The target is ribosome hibernation promoting factor.

Target sequence: MKINLSGHHVEVNDSIKEHIEEKFSKIANHFPTLIALDVIISKEHHKHQVELTTTYEGGRISATGTDEVMYPAIASAAKKLDAALKHRKGQLKANLHTKPDPTTPEIAHEKVQEMNLA

Starting nanobody, numbered sequentially along the chain: DVQLVESGGGLVQPGGSLRLSCAASGFTSDFEEMSWFRQAPGKEREFIGAIVLSGGWTYYADSEKGRFTISRDNSKNTLYLQMNSLRPEDTAVYYCAAYSEDGDDASDGDYYWGQGTLVTVSS

Here is the predicted structure of the unmutated complex.
Amino acid sequence: MKINLSGHHVEVNDSIKEHIEEKFSKIANHFPTLIALDVIISKEHHKHQVELTTTYEGGRISATGTDEVMYPAIASAAKKLDAALKHRKGQLKANLHTKPDPTTPEIAHEKVQEMNLA
Amino acid sequence: DVQLVESGGGLVQPGGSLRLSCAASGFTSDFEEMSWFRQAPGKEREFIGAIVLSGGWTYYADSEKGRFTISRDNSKNTLYLQMNSLRPEDTAVYYCAAYSEDGDDASDGDYYWGQGTLVTVSS
């Protein structure tokens, strides 16, 4: 997974980049189809804001974390991103179970009629 | 079992200097980042600055004008705050904090606080 890191009013260096790469490699282990992660660290009103954006299975996923201290702000964003990815993965699994196979000569109306046998 | 103990506070004259220490004990492994905060009477807690322990990189709140310096003794597990050119408005309780990650999950992490040390800058 490629990480694109930028800072707005915050100096970003190799130590910060290495921490982010290590932290988000753990997310990549659970979501190996992720190709890239955009990370924007900004500082507003004495707080760090970390914005994360990625694409998962054709959909955009984003998350934001905020803290006065940088590494906790990164951790907060990572927690929200992980939750958003897990939620999206669950949605996609549910959609597959509810969508009939288009190559199957499916008689979905007959199945509904059979369930209404009382 | 993790304890952070600040020391070095006391009474100092305006324009003087003071060095605070934060000793970590009961912890067997790695904080990722340590930080200093302060809280003046009747005011909200204020971030001063932090150090990323893996590279020794420091950063400070914008309100700090270069009077305070954070450092660490690698051999003694001790964090320092050097305060120079002290002013009466620097009177506050100063707190040490530490952030630690301890798992395979990107969302894991613990934040520890010391009990504080009082700094009084007279008049």
């Amino acid at each position: 997974m490629k990480i694109n890191l930028s800072g707005h009013h915050v100096e970003v260096n190799d130590s910060i980049k290495e921490h982010i790469e290590e932290k988000f490699s753990k997310i990549a282990n659970h979501f190996p189809t992720l190709i890239a992660l955009d990370v924007i660290i900004s500082k507003e009103h004495h707080k760090h804001q970390v914005e994360l954006t990625t694409t998962y299975e054709g959909g955009r996923i984003s998350a934001t974390g905020t803290d006065e201290v940088m590494y906790p702000a990164i951790a907060s964003a990572a927690k929200k991103l992980d939750a958003a990815l897990k939620h999206r993965k669950g949605q996609l699994k549910a959609n597959l179970h509810t969508k009939p196979d288009p190559t199957t000569p499916e008689i979905a109306h007959e199945k509904v009629q059979e369930m209404n046998l009382a | 079992d993790v304890q952070l103990v600040e020391s070095g506070g006391g009474l100092v004259q305006p324009g003087g200097s003071l060095r605070l220490s934060c000793a970590a004990s009961g912890f067997t492994s790695d904080f990722e980042e340590m930080s200093w905060f302060r809280q003046a009477p009747g005011k909200e807690r204020e971030f001063i600055g932090a150090i990323v322990l893996s590279g020794g990189w420091t950063y400070y709140a914008d309100s700090e004008k270069g009077r305070f310096t954070i450092s660490r003794d690698n051999s003694k597990n001790t964090l320092y705050l050097q305060m120079n050119s002290l002013r009466p408005e620097d009177t506050a309780v100063y707190y040490c904090a530490a952030y630690s990650e301890d798992g395979d999950d990107a969302s894991d992490g613990d934040y520890y606080w010391g009990q504080g040390t009082l700094v009084t800058v007279s008049s």

Every structure and binding outcome described here is a computational prediction rather than a measurement.

The first replacement is E32→R in the binder's CDR1, where the glutamate rests against target Y71. In the prediction, this variant looks like a large improvement, and it becomes the current lead. The arginine keeps the Y71 contact, while binder F37 loses touch with target E68. The gain may come from removing a negative charge near target E22.

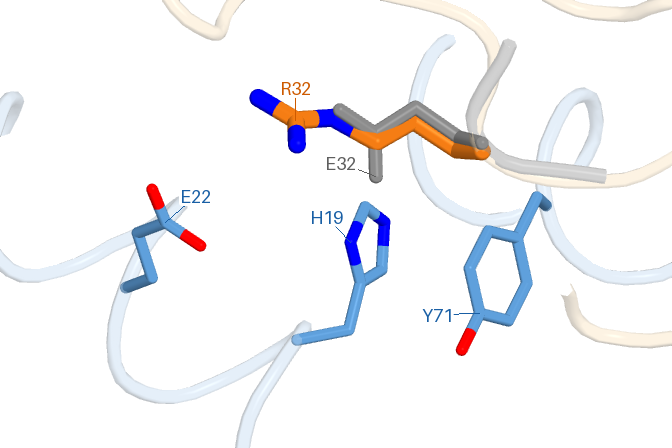
E32→R beside target H19, E22 and Y71, with the old side chain gray, the new one orange and target residues blue. The close-ups each come from a single predicted structure, whose polar contacts are dashed; the text follows the consensus of the predictions, so the two can differ.

Y99→V alters a CDR3 tyrosine that lies against target Y71, P72 and A75. Modeling suggests that it greatly loosens binding relative to the current lead. No reliable pose emerges, probably because valine is too short to cover the surface under the ring.

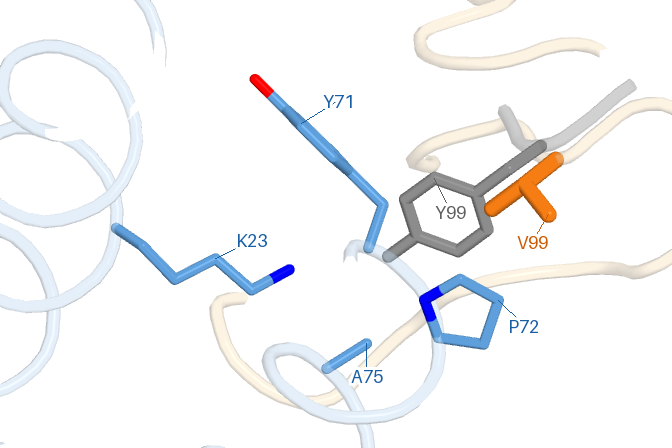
Y99→V with target K23, Y71, P72 and A75.

R32→L exchanges the CDR1 arginine touching target Y71 for leucine. Once it is in the sequence, affinity is expected to be essentially unchanged, and arginine stays. Leucine also meets Y71, although CDR3 loses contacts with target A75 and K23 and an unfavorable approach to D82. Positive charge thus appears dispensable at position 32.

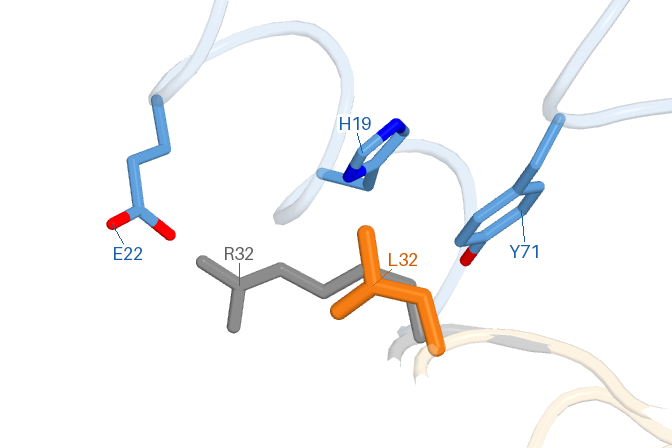
R32→L with target H19, E22 and Y71.

Y59→R changes a CDR2 tyrosine that contacts target H48 and M70 and hydrogen-bonds to the M70 backbone. It would seem to leave predicted affinity far lower. The binder cannot be placed with confidence, and a flexible, charged chain is plausibly a poor substitute for the ring against methionine.

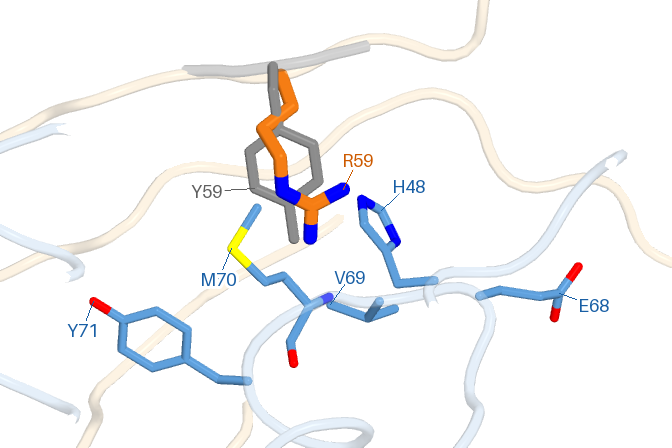
Y59→R superimposed on the current lead's pose, with target H48, E68, V69, M70 and Y71.

D102→Y replaces a CDR3 aspartate that only grazes target K26. Set against the current lead, the variant has inferior computed binding. The tyrosine finds no consistent partner, so the replacement may give up a weak attraction to the lysine for nothing in return.

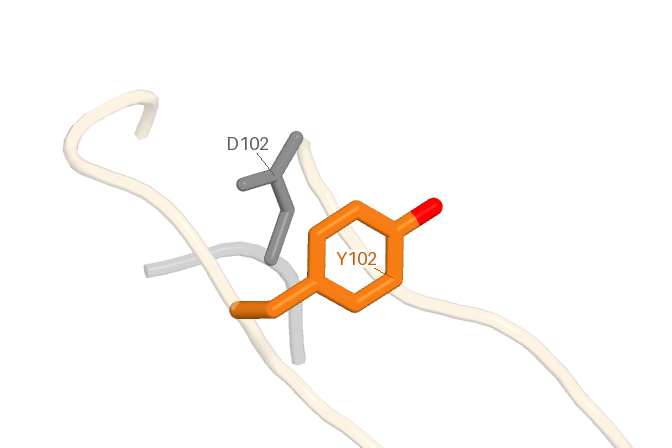
D102→Y, with no target residue near enough to be drawn.

W57→R replaces the CDR2 tryptophan that covers target N13, I16 and M70. In the prediction, this looks like a large step backward. No dependable binding geometry is found, suggesting that the nonpolar I16 and M70 need a broad hydrophobic partner.

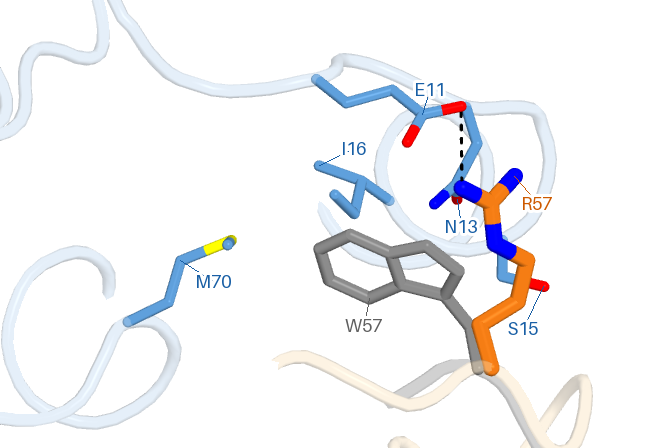
W57→R with target E11, N13, S15, I16 and M70.

Y59→W puts a larger aromatic in place of the CDR2 tyrosine at target H48 and M70. The calculation suggests much looser binding than for the current lead, and it yields no trustworthy pose. Since arginine also fares badly here, the site probably depends on tyrosine's particular size and its hydrogen bond to the target backbone.

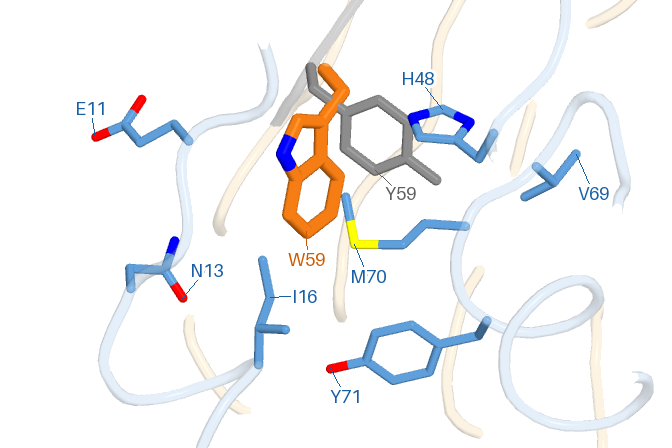
Y59→W superimposed on the current lead's pose, with nearby target residues including I16, H48, V69 and M70.

Y99→E and D108→W are made together in CDR3, where the tyrosine contacts target Y71, P72 and A75 and the aspartate brushes target K79. With both in the sequence, affinity is expected to be far lower. The pose is uncertain. Loss of the Y99 ring is a likely cause, given the valine result, but the effects cannot be separated.

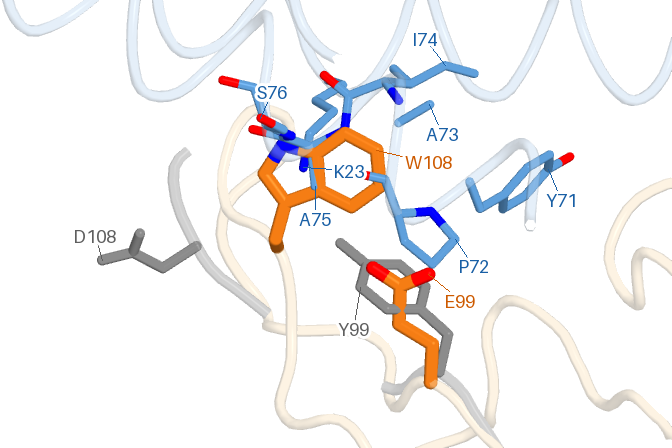
Y99→E and D108→W superimposed on the current lead's pose, with target K23 and Y71 through S76.

R32→Q in CDR1 is paired with D108→E in CDR3, changing residues that respectively touch target Y71 and skim target K79. The pair would seem to leave predicted affinity lower. Glutamine retains the Y71 contact, glutamate has no stable partner, and binder A106 loses its contact with target K26. These changes do not reveal which replacement is responsible.

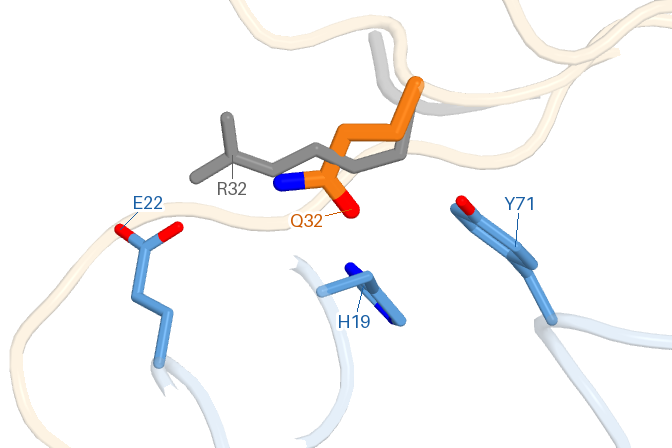
R32→Q with target H19, E22 and Y71.

V52→F enlarges a CDR2 residue that sits against target Y71. Compared with the current lead, its modeled binding proves inferior. The ring reaches target I16, H19 and M70 as well as Y71. Binder R32 gains a salt bridge to target E22 and binder E101 a hydrogen bond to Y71, while binder A106 no longer packs against target K23. The added contacts do not explain the decline, though the ring may crowd the site.

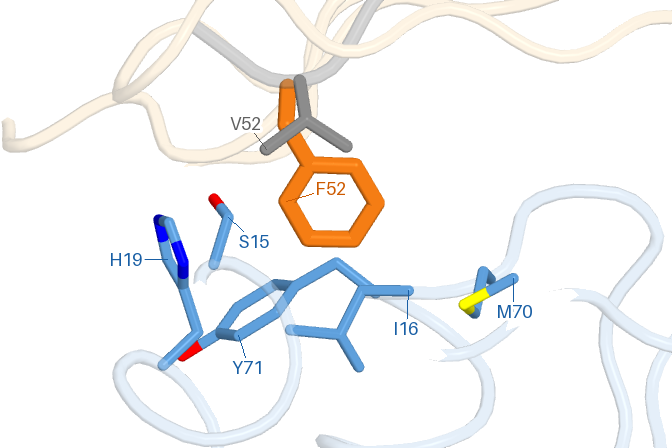
V52→F with target S15, I16, H19, M70 and Y71.

S54→R changes a CDR2 serine whose backbone hydrogen-bonds to target S15. The variant looks like an improvement in predicted binding and becomes the current lead. Arginine keeps that bond, leans on S15 and forms salt bridges with target E18 and E22. Elsewhere, binder E101 pairs with target K26, and binder Y99 loses contact with target P72. Charge complementarity with the helix's glutamates is the likely benefit.

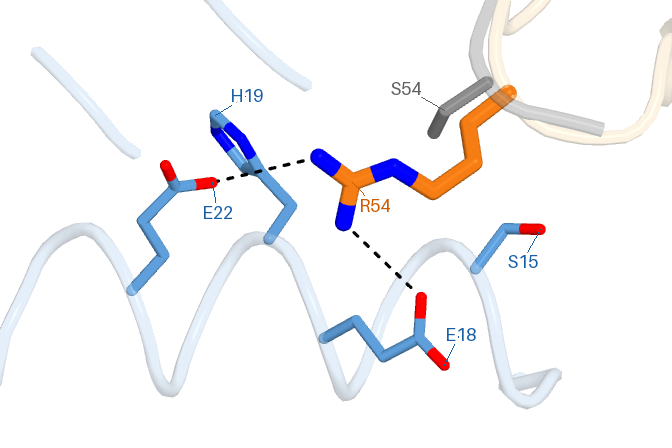
S54→R with target S15, E18, H19 and E22.

G55→N adds a side chain to the neighboring CDR2 glycine, which is in marginal contact with target S15. The modeled complex suggests that this loosens binding relative to the current lead. Asparagine settles against S15, but the backbone hydrogen bonds from binder R54 to S15 and from binder Y60 to target K43 disappear. Glycine may allow a loop shape that asparagine disturbs.

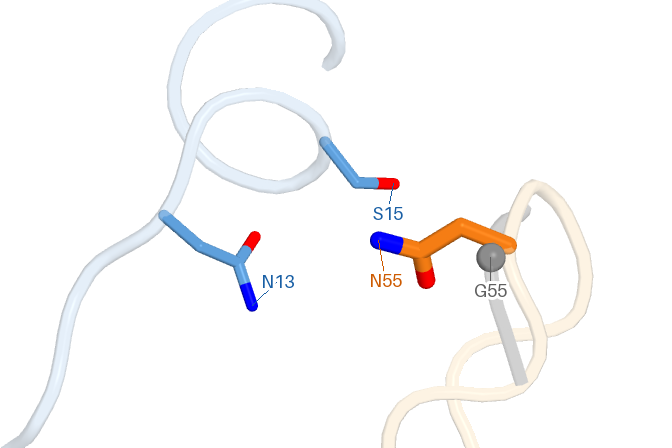
G55→N with target N13 and S15.

S107→I replaces a CDR3 serine lying against target K79. Once isoleucine is present, computed affinity is about the same, and serine is retained. Isoleucine contacts target I27, A78, K79 and D82, and binder D108 gains a salt bridge to K79. The I107 backbone also bonds to target K23, but binder A106 loses its own K23 bond and its I27 contact, so gains and losses may cancel.

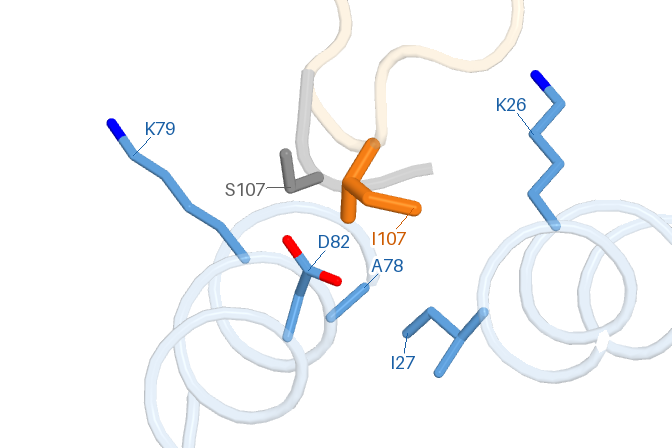
S107→I with target K26, I27, A78, K79 and D82.

E33→V alters a CDR1 glutamate that touches target Y71 and hydrogen-bonds to its backbone. It would seem that this leaves predicted affinity much lower. Valine still touches Y71 but cannot make the bond. Despite a new hydrogen bond from binder Y111 to target D67, binder R32 loses contact with Y71, and binder W57 and Y59 no longer pack against target M70. The glutamate probably anchors this part of the interface.

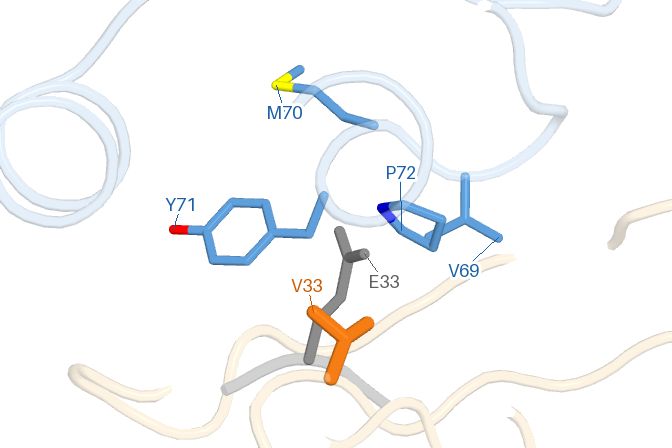
E33→V with target V69, M70, Y71 and P72.

V52→I in CDR2 accompanies Y111→R in CDR3; the valine contacts target Y71 and the tyrosine target P72. Set against the current lead, this variant shows superior predicted binding and takes its place. Isoleucine keeps Y71 and reaches target I16, while arginine keeps P72 and forms a salt bridge with target D67. Binder S35 now meets target V69, and binder Y99 regains P72. Closer nonpolar packing and the new charge pair could each help, but neither replacement is tested alone.

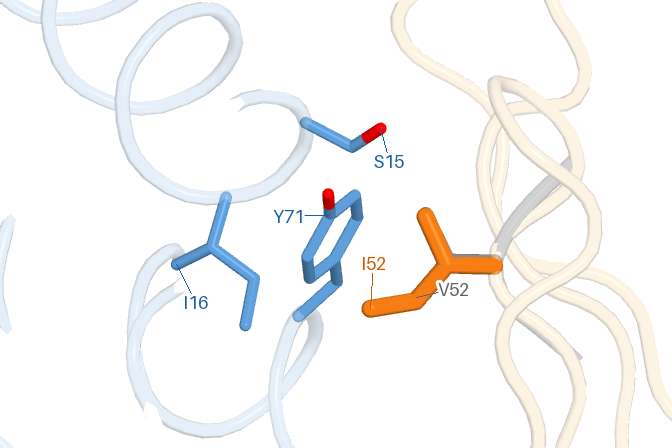
V52→I with target S15, I16 and Y71.

A106→Y enlarges a CDR3 alanine that touches target I27 and bonds through its backbone to target K23. In the prediction, the change looks neutral, and alanine stays. Tyrosine keeps these interactions, reaches target K26 and H30, and hydrogen-bonds to target D82, from which binder D105 is now farther away. Loss of the salt bridge from binder E101 to K26, and of the contact between binder S107 and target K79, may offset those gains.

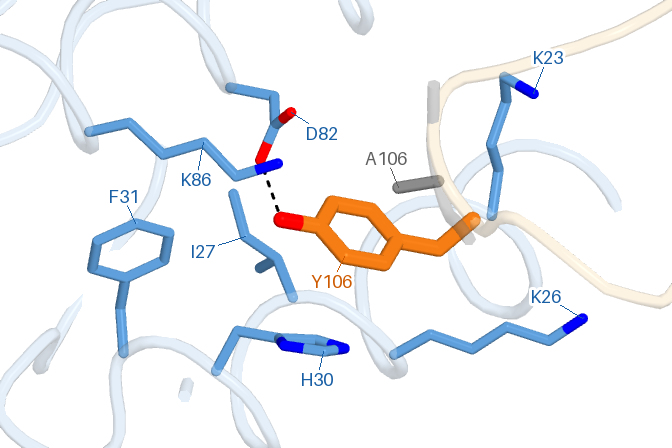
A106→Y with target K23, K26, I27, H30, F31, D82 and K86.

The best design overall carries E32→R, V52→I, S54→R and Y111→R. It has a confidently modeled interface and is predicted to bind far better than the starting nanobody.

Final sequence: DVQLVESGGGLVQPGGSLRLSCAASGFTSDFREMSWFRQAPGKEREFIGAIILRGGWTYYADSEKGRFTISRDNSKNTLYLQMNSLRPEDTAVYYCAAYSEDGDDASDGDRYWGQGTLVTVSS

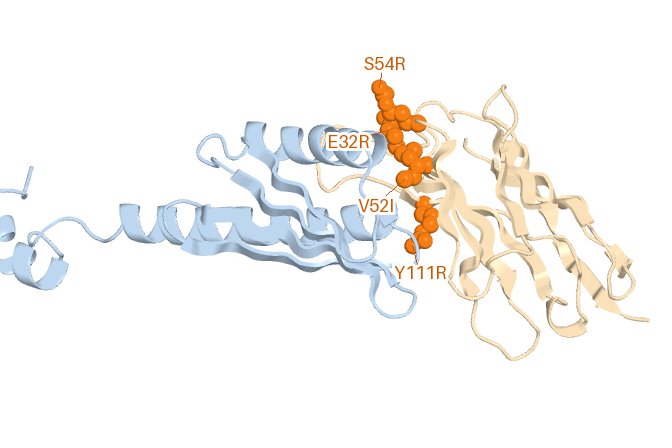
The final complex, with the target pale blue, the binder pale orange and side chains that differ from the start as orange spheres.

The predictions favor a binder that closely fits the target segment from V69 to P72 and the nearby I16. Binder E33 and Y59 hydrogen-bond to that segment's backbone, while the aromatic rings of binder W57, Y59 and Y99 cover its side chains. Every variant altering these positions is predicted to be far worse, even with tryptophan in place of Y59. Binder position 52 appears to suit a branched aliphatic residue better than phenylalanine.

Around this core, the predictions favor complementary charges: arginine at binder position 54 facing target E18 and E22, and possibly arginine at 111 facing target D67. At binder position 32, arginine and leucine serve about equally, and glutamate is best avoided. The models also prefer binder G55 to asparagine and D102 to tyrosine. Larger side chains at binder positions 106 and 107 add contacts at their neighbors' expense and bring no predicted gain.